# Editing a minibinder against a YgiT-type zinc finger protein

The target was a YgiT-type zinc finger domain-containing protein from Paenibacillus. The site lay mostly on helices, where leucines, an isoleucine and a tryptophan sat among many acidic and a few basic side chains.

Target sequence: MYNEGQLHQTCRCGGEMIIHMHTLIYKGKVKITNVPVFMCQSCFQYKPHPAVKNDLSRLIQELGGNPKRSRFSFTEHNEWASVVNDTFNDNGGRVEVLEQAVQQALSERIDLLLDLFRIASEAADKKWMEELEDRLLRLVPHTVSRIV

Starting minibinder, 93 residues: SIARAIARLIRALRLYIGAVRSGSSREIQRYYSRLVRDIIRRGSQDEERLQLVLEALAEAAREHPELIEELIAQASGDFQEAYREFLRRRRSQ

Here is the predicted structure of the unmutated complex.
Amino acid sequence: MYNEGQLHQTCRCGGEMIIHMHTLIYKGKVKITNVPVFMCQSCFQYKPHPAVKNDLSRLIQELGGNPKRSRFSFTEHNEWASVVNDTFNDNGGRVEVLEQAVQQALSERIDLLLDLFRIASEAADKKWMEELEDRLLRLVPHTVSRIV
Amino acid sequence: SIARAIARLIRALRLYIGAVRSGSSREIQRYYSRLVRDIIRRGSQDEERLQLVLEALAEAAREHPELIEELIAQASGDFQEAYREFLRRRRSQ
Repeated sequence: MYNEGQLHQTCRCGGEMIIHMHTLIYKGKVKITNVPVFMCQSCFQYKPHPAVKNDLSRLIQELGGNPKRSRFSFTEHNEWASVVNDTFNDNGGRVEVLEQAVQQALSERIDLLLDLFRIASEAADKKWMEELEDRLLRLVPHTVSRIV
Repeated sequence: SIARAIARLIRALRLYIGAVRSGSSREIQRYYSRLVRDIIRRGSQDEERLQLVLEALAEAAREHPELIEELIAQASGDFQEAYREFLRRRRSQ
């Protein structure tokens, strides 16, 4: 894939898949909101966005086969999903300007996480530093980077 | 240490309040709001830090109640309940 942060792709049916913030219901008990998925505008097939697929799978595995009834946002488990959801909400759900807006928001979120990392470092909070590094790793691959 | 963590929360609150009161751009206000919320979330991960976080927020709320209420409204439901319970305990004492 040329860019994992793309917000559209071609469906196998030939239609266009665009990003959608989806609620997953796991085992009839757990509602996971704000999951970025690609959804085809022609055949309505959908799948997790590549940027969140691994974290979603890990979260499902951690919930196990008999989870407690609960509801929470996927944005708590994937920083890219947090950026995309915030951007989507800030633009009233309009997709036509979303890719450029997401790139701006990614840059801003990276700056924020680096400020937090400096704070955690000054406090010698290694657990927090590790968390912030993990959150940064979810963003860096989706920034626009060109090798000429 | 816990003391450094609380000092950083107080500093971040000052930056947020200052950005709002000076009429900074929406982007700057959101930046500091998110900074404060992340520090609060980290500070809420153990009981001793949680109590000091709640004290710092309650103190800031004396001067800036609407701004602190807006920050709390954006926090988790568990934190919001903890803050309300903290305020109830202080009023009864």

Binding was never measured, and all the structures and outcomes here came from computational prediction. Each candidate was made from the best design so far, called the template, and compared with it.

## The charged rim of the site

The first candidate carried R8E. Arg8, on binder helix 1, lay against target Ile119 and Glu122 and formed a salt bridge with the latter. Variant R8E had lower predicted target affinity than the template. It could not be placed reliably on the target, so its contacts were unknown, but an acid facing Glu122 would probably turn attraction into repulsion.

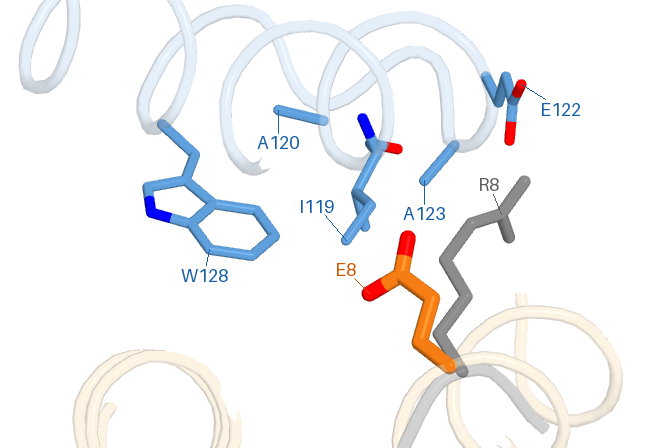
R8E laid onto the template's pose near target Ile119 and Glu122, with the old side chain gray, the new one orange and target residues blue. Here and below, any dashes link polar atoms that lie close in one sampled model; a bond that most other predictions lack is treated as absent in the text.

D38S changed an aspartate on binder helix 2 that rested on target Leu116 and paired with target Arg135. The takeaway for D38S was that predicted binding deteriorated. No dependable pose emerged. Serine is shorter and uncharged, so loss of the salt bridge was the likely cost.

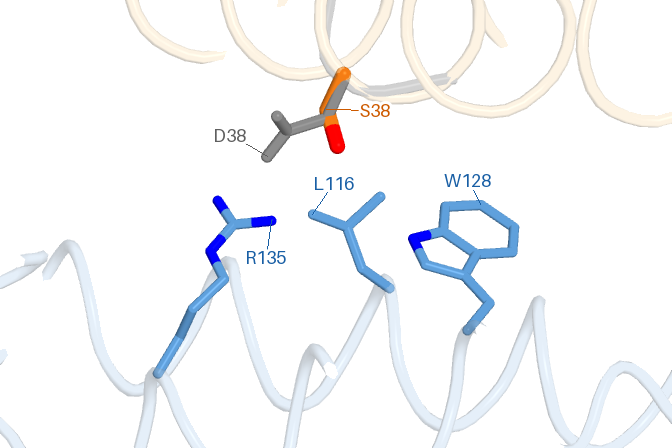
D38S laid onto the template's pose, with target Leu116, Trp128 and Arg135.

R30S+R41P replaced two arginines on the same helix. Binder Arg30 only grazed target Asp90, while binder Arg41 formed a salt bridge with target Glu131, close to the like charge of target Arg135. The modelled interaction of this variant lost strength against the template, and its placement was uncertain. Proline both removes a charge and tends to disrupt a helix, but the effects of the two edits could not be separated.

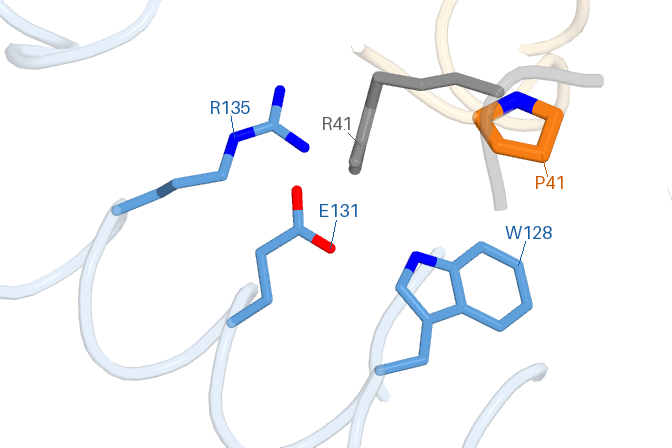
R41P with target Trp128, Glu131 and Arg135.

R41T changed only binder Arg41, the partner of target Glu131. Predicted affinity for this variant was lower than for the template. Again there was no trustworthy pose, but a loss without proline suggested that the arginine itself mattered. The starting design remained the template.

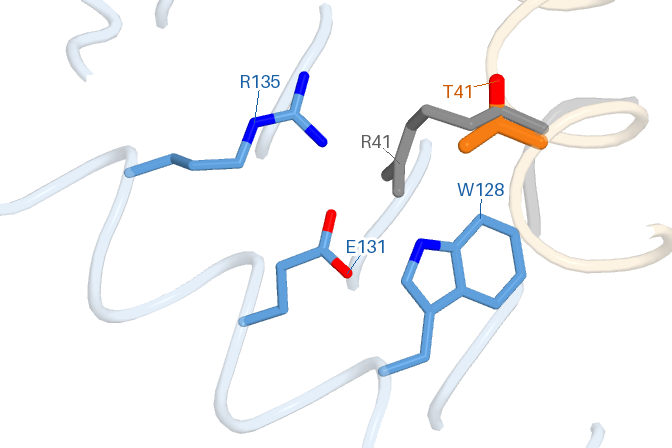
R41T laid onto the template's pose, with target Trp128, Glu131 and Arg135.

## Around target Glu122, Trp128 and Glu131

R4A shortened Arg4 on binder helix 1, which had donated a hydrogen bond to the backbone of target Glu122. The takeaway here was that predicted binding improved, and this candidate became the template. Ala4 made no lasting contact with the target, so the contacts did not explain the gain. Alanine favors helices, and a small side chain may have been easier to accommodate.

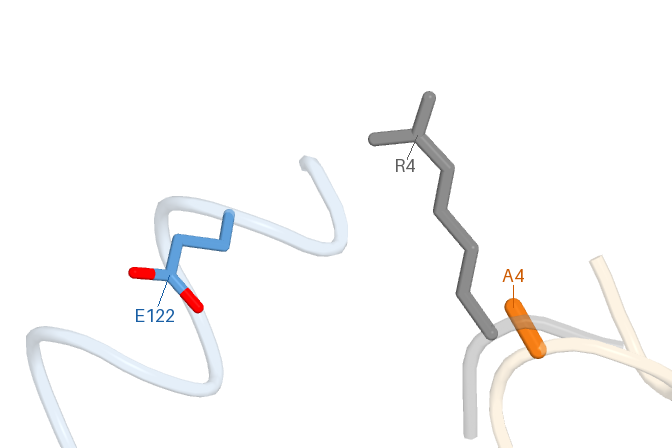
R4A beside target Glu122.

I39W enlarged Ile39 on binder helix 2, which in the new template lightly brushed target Leu116, Ile119 and Trp128. The interaction made by the I39W variant lost a great deal of predicted strength. No reliable pose was found; the rigid indole was plausibly too bulky for the space among those hydrophobic side chains.

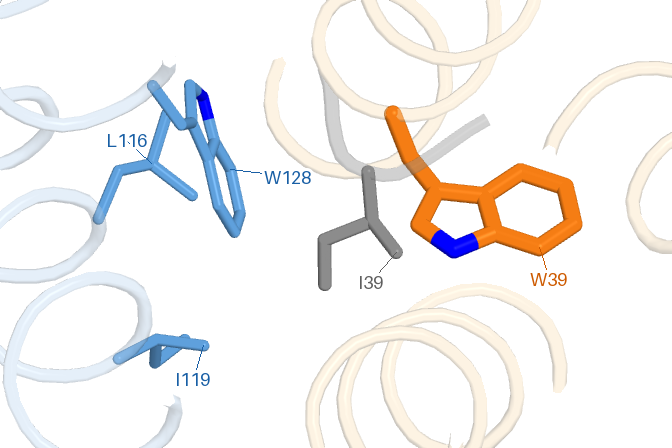
I39W among target Leu116, Ile119 and Trp128.

I39M put methionine in place of the same loosely fitting isoleucine. Variant I39M had far higher predicted affinity than the template and was carried forward along with R4A. Met39 only skimmed target Ile119 and Trp128. Elsewhere, binder Asp38 was no longer near the like charge of target Glu131, while binder Arg42 came near that of target Lys127. These small shifts did not account for so large a gain. Possibly a flexible, unbranched chain fitted where branched isoleucine and bulky tryptophan sat less comfortably.

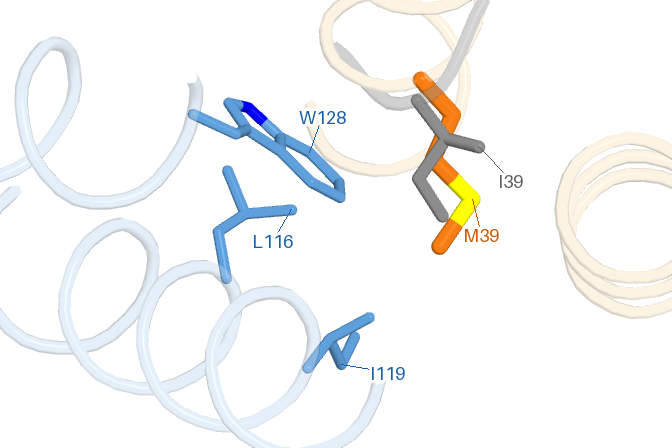
I39M among target Leu116, Ile119 and Trp128.

R41W put an aromatic ring where binder Arg41 paired with target Glu131 beside target Arg135. For R41W, the upshot was that computed binding deteriorated sharply. Trp41 leaned on Glu131 but could not form a salt bridge, and binder Arg42 was no longer close to target Lys127. Surface contact apparently did not make up for the missing charge.

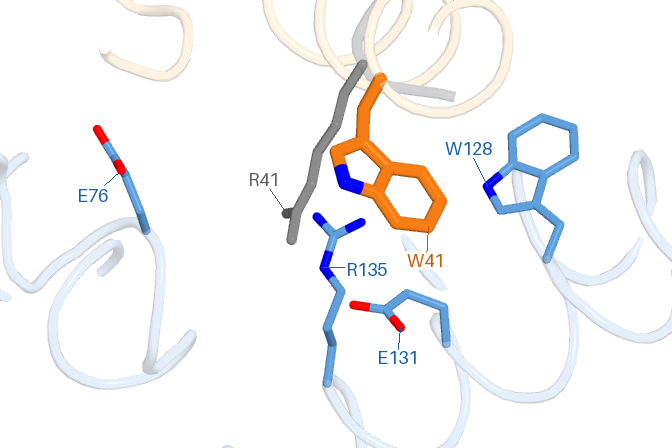
R41W with target Glu76, Trp128, Glu131 and Arg135.

R41Y exchanged the same arginine, with its link to target Glu131, for a smaller aromatic bearing a hydroxyl. This variant's modelled interaction lost much strength against the template, and its position on the target was unresolved. Every replacement tried at binder position 41 was neutral, which pointed to the lost salt bridge as the shared problem.

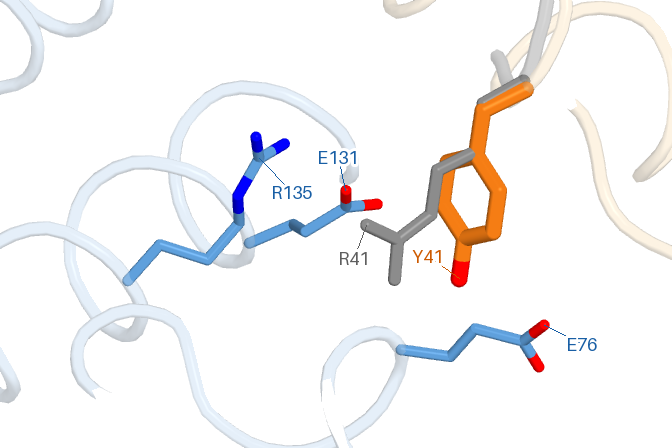
R41Y laid onto the template's pose, with target Glu76, Glu131 and Arg135.

## The two ends of the interface

A5F+E27R edited two binder helices at once. Ala5 on helix 1 had no consistent target contact, and Glu27 on helix 2 just reached another acid, target Glu108. Variant A5F+E27R had higher predicted affinity and became the template.

Phe5 settled against target Trp128, while Arg27 lay along Glu108 and formed a salt bridge that binder Arg30 gave up. Binder Ser1 gained a backbone-to-backbone hydrogen bond with target Ala123, and binder Arg8 recovered its contacts with target Ile119 and Glu122, which had lapsed in the previous template. Both aromatic packing and the newly complementary charge could have helped, but neither edit was tested alone.

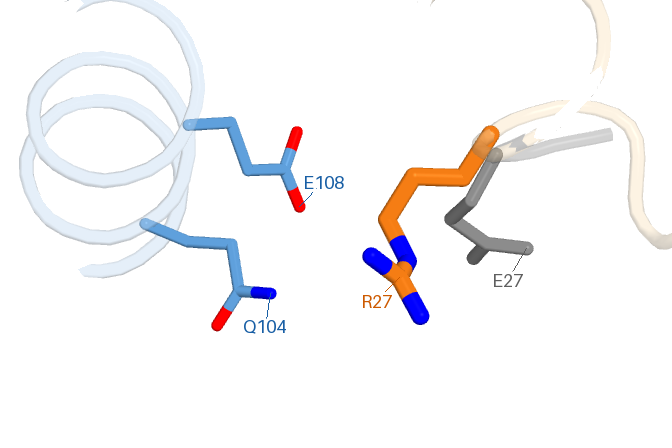
E27R with target Gln104 and Glu108.

R8A trimmed binder Arg8, which now touched target Ile119 and paired with target Glu122. The takeaway for R8A was that predicted binding held about steady, and the template kept its arginine. Ala8 still touched Ile119 without the salt bridge, and binder Asp38, back near target Glu131 in this template, moved out of its range. The bridge thus seemed dispensable, suggesting that R8E had suffered from the added negative charge, although that edit was made on an earlier template.

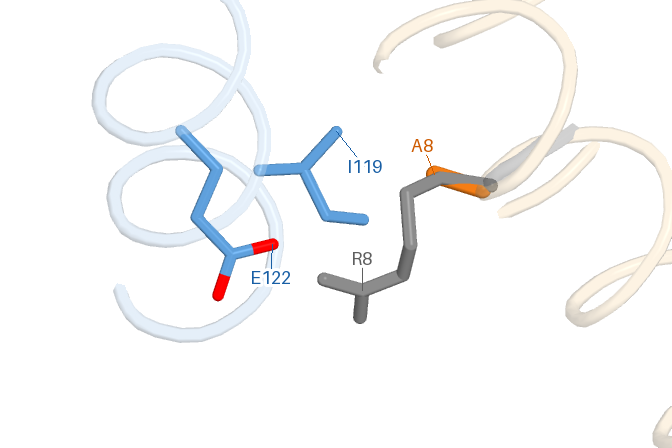
R8A with target Ile119 and Glu122.

R42S shortened Arg42 on binder helix 2, which formed a salt bridge with target Asp125, lay against target Trp128 and sat near target Lys127. The interaction made by this variant was predicted to be far weaker than the template's. Ser42 still touched Trp128, but the salt bridge vanished, as did a hydrogen bond from binder Tyr31 to the backbone of target Asp111. Those losses probably outweighed any relief from the like-charge pairings that also disappeared.

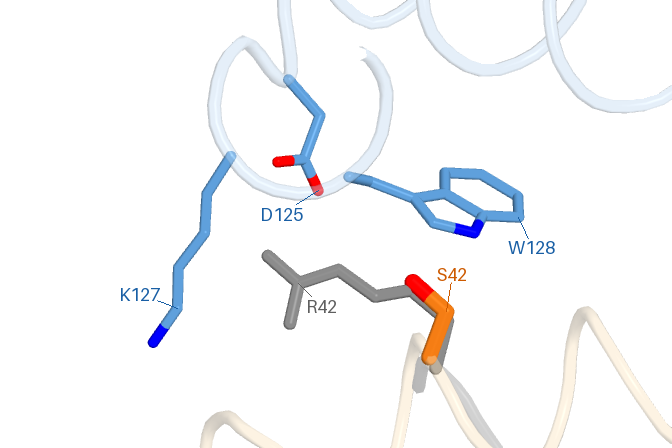
R42S with target Asp125, Lys127 and Trp128.

## Along the binding face of helix 2

R8T+L35W altered binder Arg8, with its contacts to target Ile119 and Glu122, and binder Leu35, which nestled against target Leu112 and Leu116. The variant's predicted affinity was far lower than the template's. Thr8 kept only the Ile119 contact. Trp35 touched both leucines and also Ile119, but binder Tyr31 lost its packing and hydrogen bond with target Asp111. Since alanine had been tolerated at position 8, crowding by the tryptophan was the likelier cause, though no candidate isolated it.

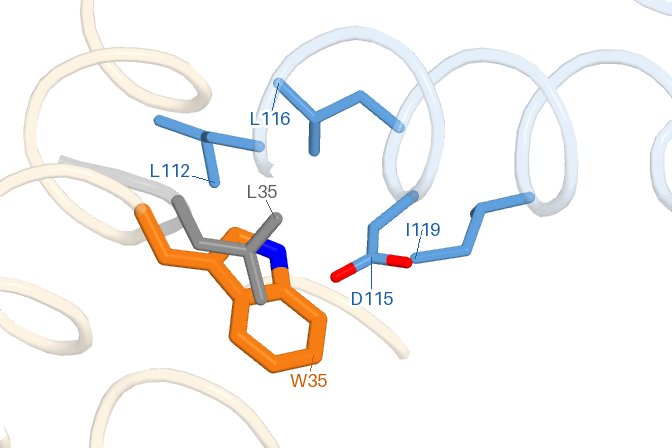
L35W with target Leu112, Asp115, Leu116 and Ile119.

R34K swapped one basic residue for another. Binder Arg34 paired with target Asp86 and lay against target Leu112 and the like-charged Arg109. The upshot for R34K was that computed binding stayed roughly level, so the template was unchanged. Lys34 kept the salt bridge and the Leu112 contact, and remained near Arg109 without resting on it. A positive charge on a long aliphatic stem appeared sufficient.

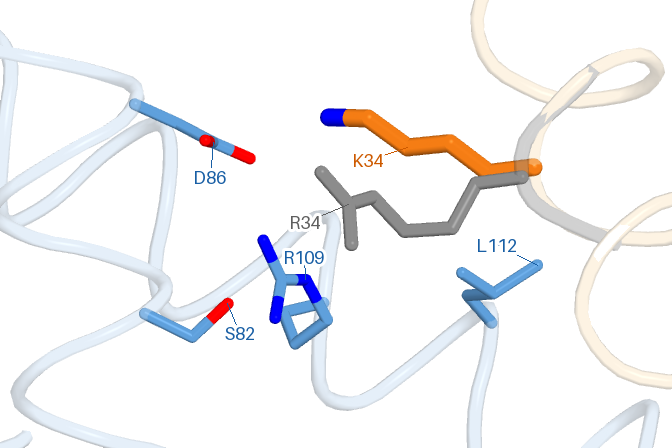
R34K with target Ser82, Asp86, Arg109 and Leu112.

R42M placed a long neutral side chain where binder Arg42 engaged target Asp125 and Trp128. The modelled interaction of the R42M variant lost strength against the template, and the edit was dropped. Met42 preserved the Trp128 contact but not the salt bridge. Its loss was smaller than serine's, perhaps because a longer chain covered the tryptophan better, yet both results implied that the charge mattered.

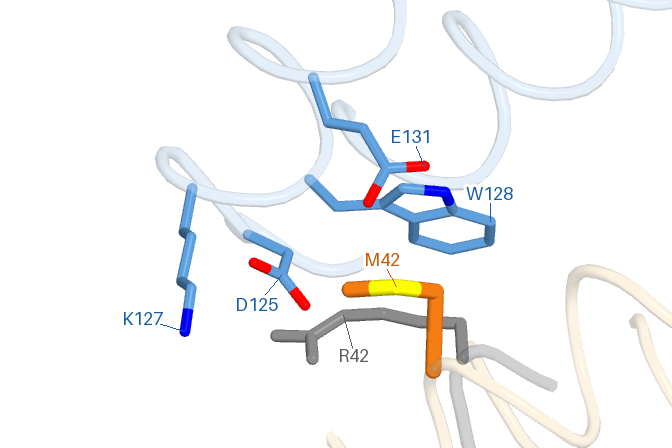
R42M with target Asp125, Lys127, Trp128 and Glu131.

## The whole interface

The best design was R4A+A5F+E27R+I39M. Its predicted binding was far better than that of the starting design, and its interface was modelled with confidence. In this complex, binder Ala4 rested against target Ala123, and binder Met39 against target Ile119.

Final sequence: SIAAFIARLIRALRLYIGAVRSGSSRRIQRYYSRLVRDMIRRGSQDEERLQLVLEALAEAAREHPELIEELIAQASGDFQEAYREFLRRRRSQ

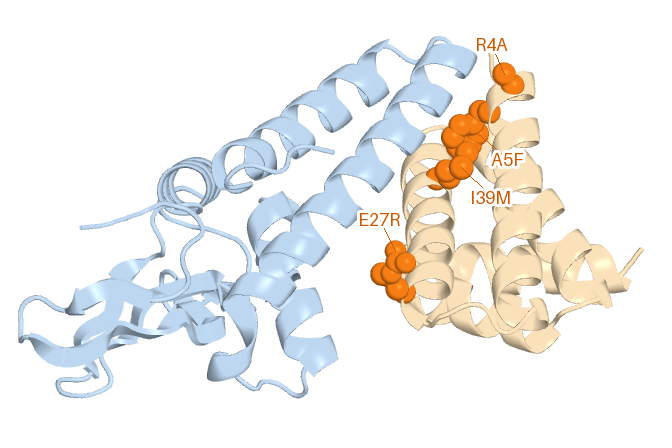
The final complex, with the target pale blue, the binder pale orange and the side chains that differ from the start as orange spheres.

The predictions favored a binder whose helix 2 laid moderately sized hydrophobic side chains, Leu35 and Met39, on target Leu112, Leu116 and Ile119. Binder Tyr31, never edited, added packing and hydrogen bonds to target Asp111 and Asp115. On helix 1, they favored a small residue at position 4 and accepted arginine or alanine at 8. Phenylalanine at 5, facing target Trp128, was favored jointly with arginine at 27, facing target Glu108.

Around that core, the predictions favored complementary charges: binder Arg41 for target Glu131, binder Arg42 for target Asp125, binder Asp38 for target Arg135, and arginine or lysine at binder position 34 for target Asp86. Binder Arg30 and Arg49 also paired with target Asp90 and Asp125, respectively, though their individual worth was untested. The changes to avoid in the binder, by these predictions, were an acid at position 8, neutral replacements at 38, 41 or 42, and tryptophan at 39 and probably at 35.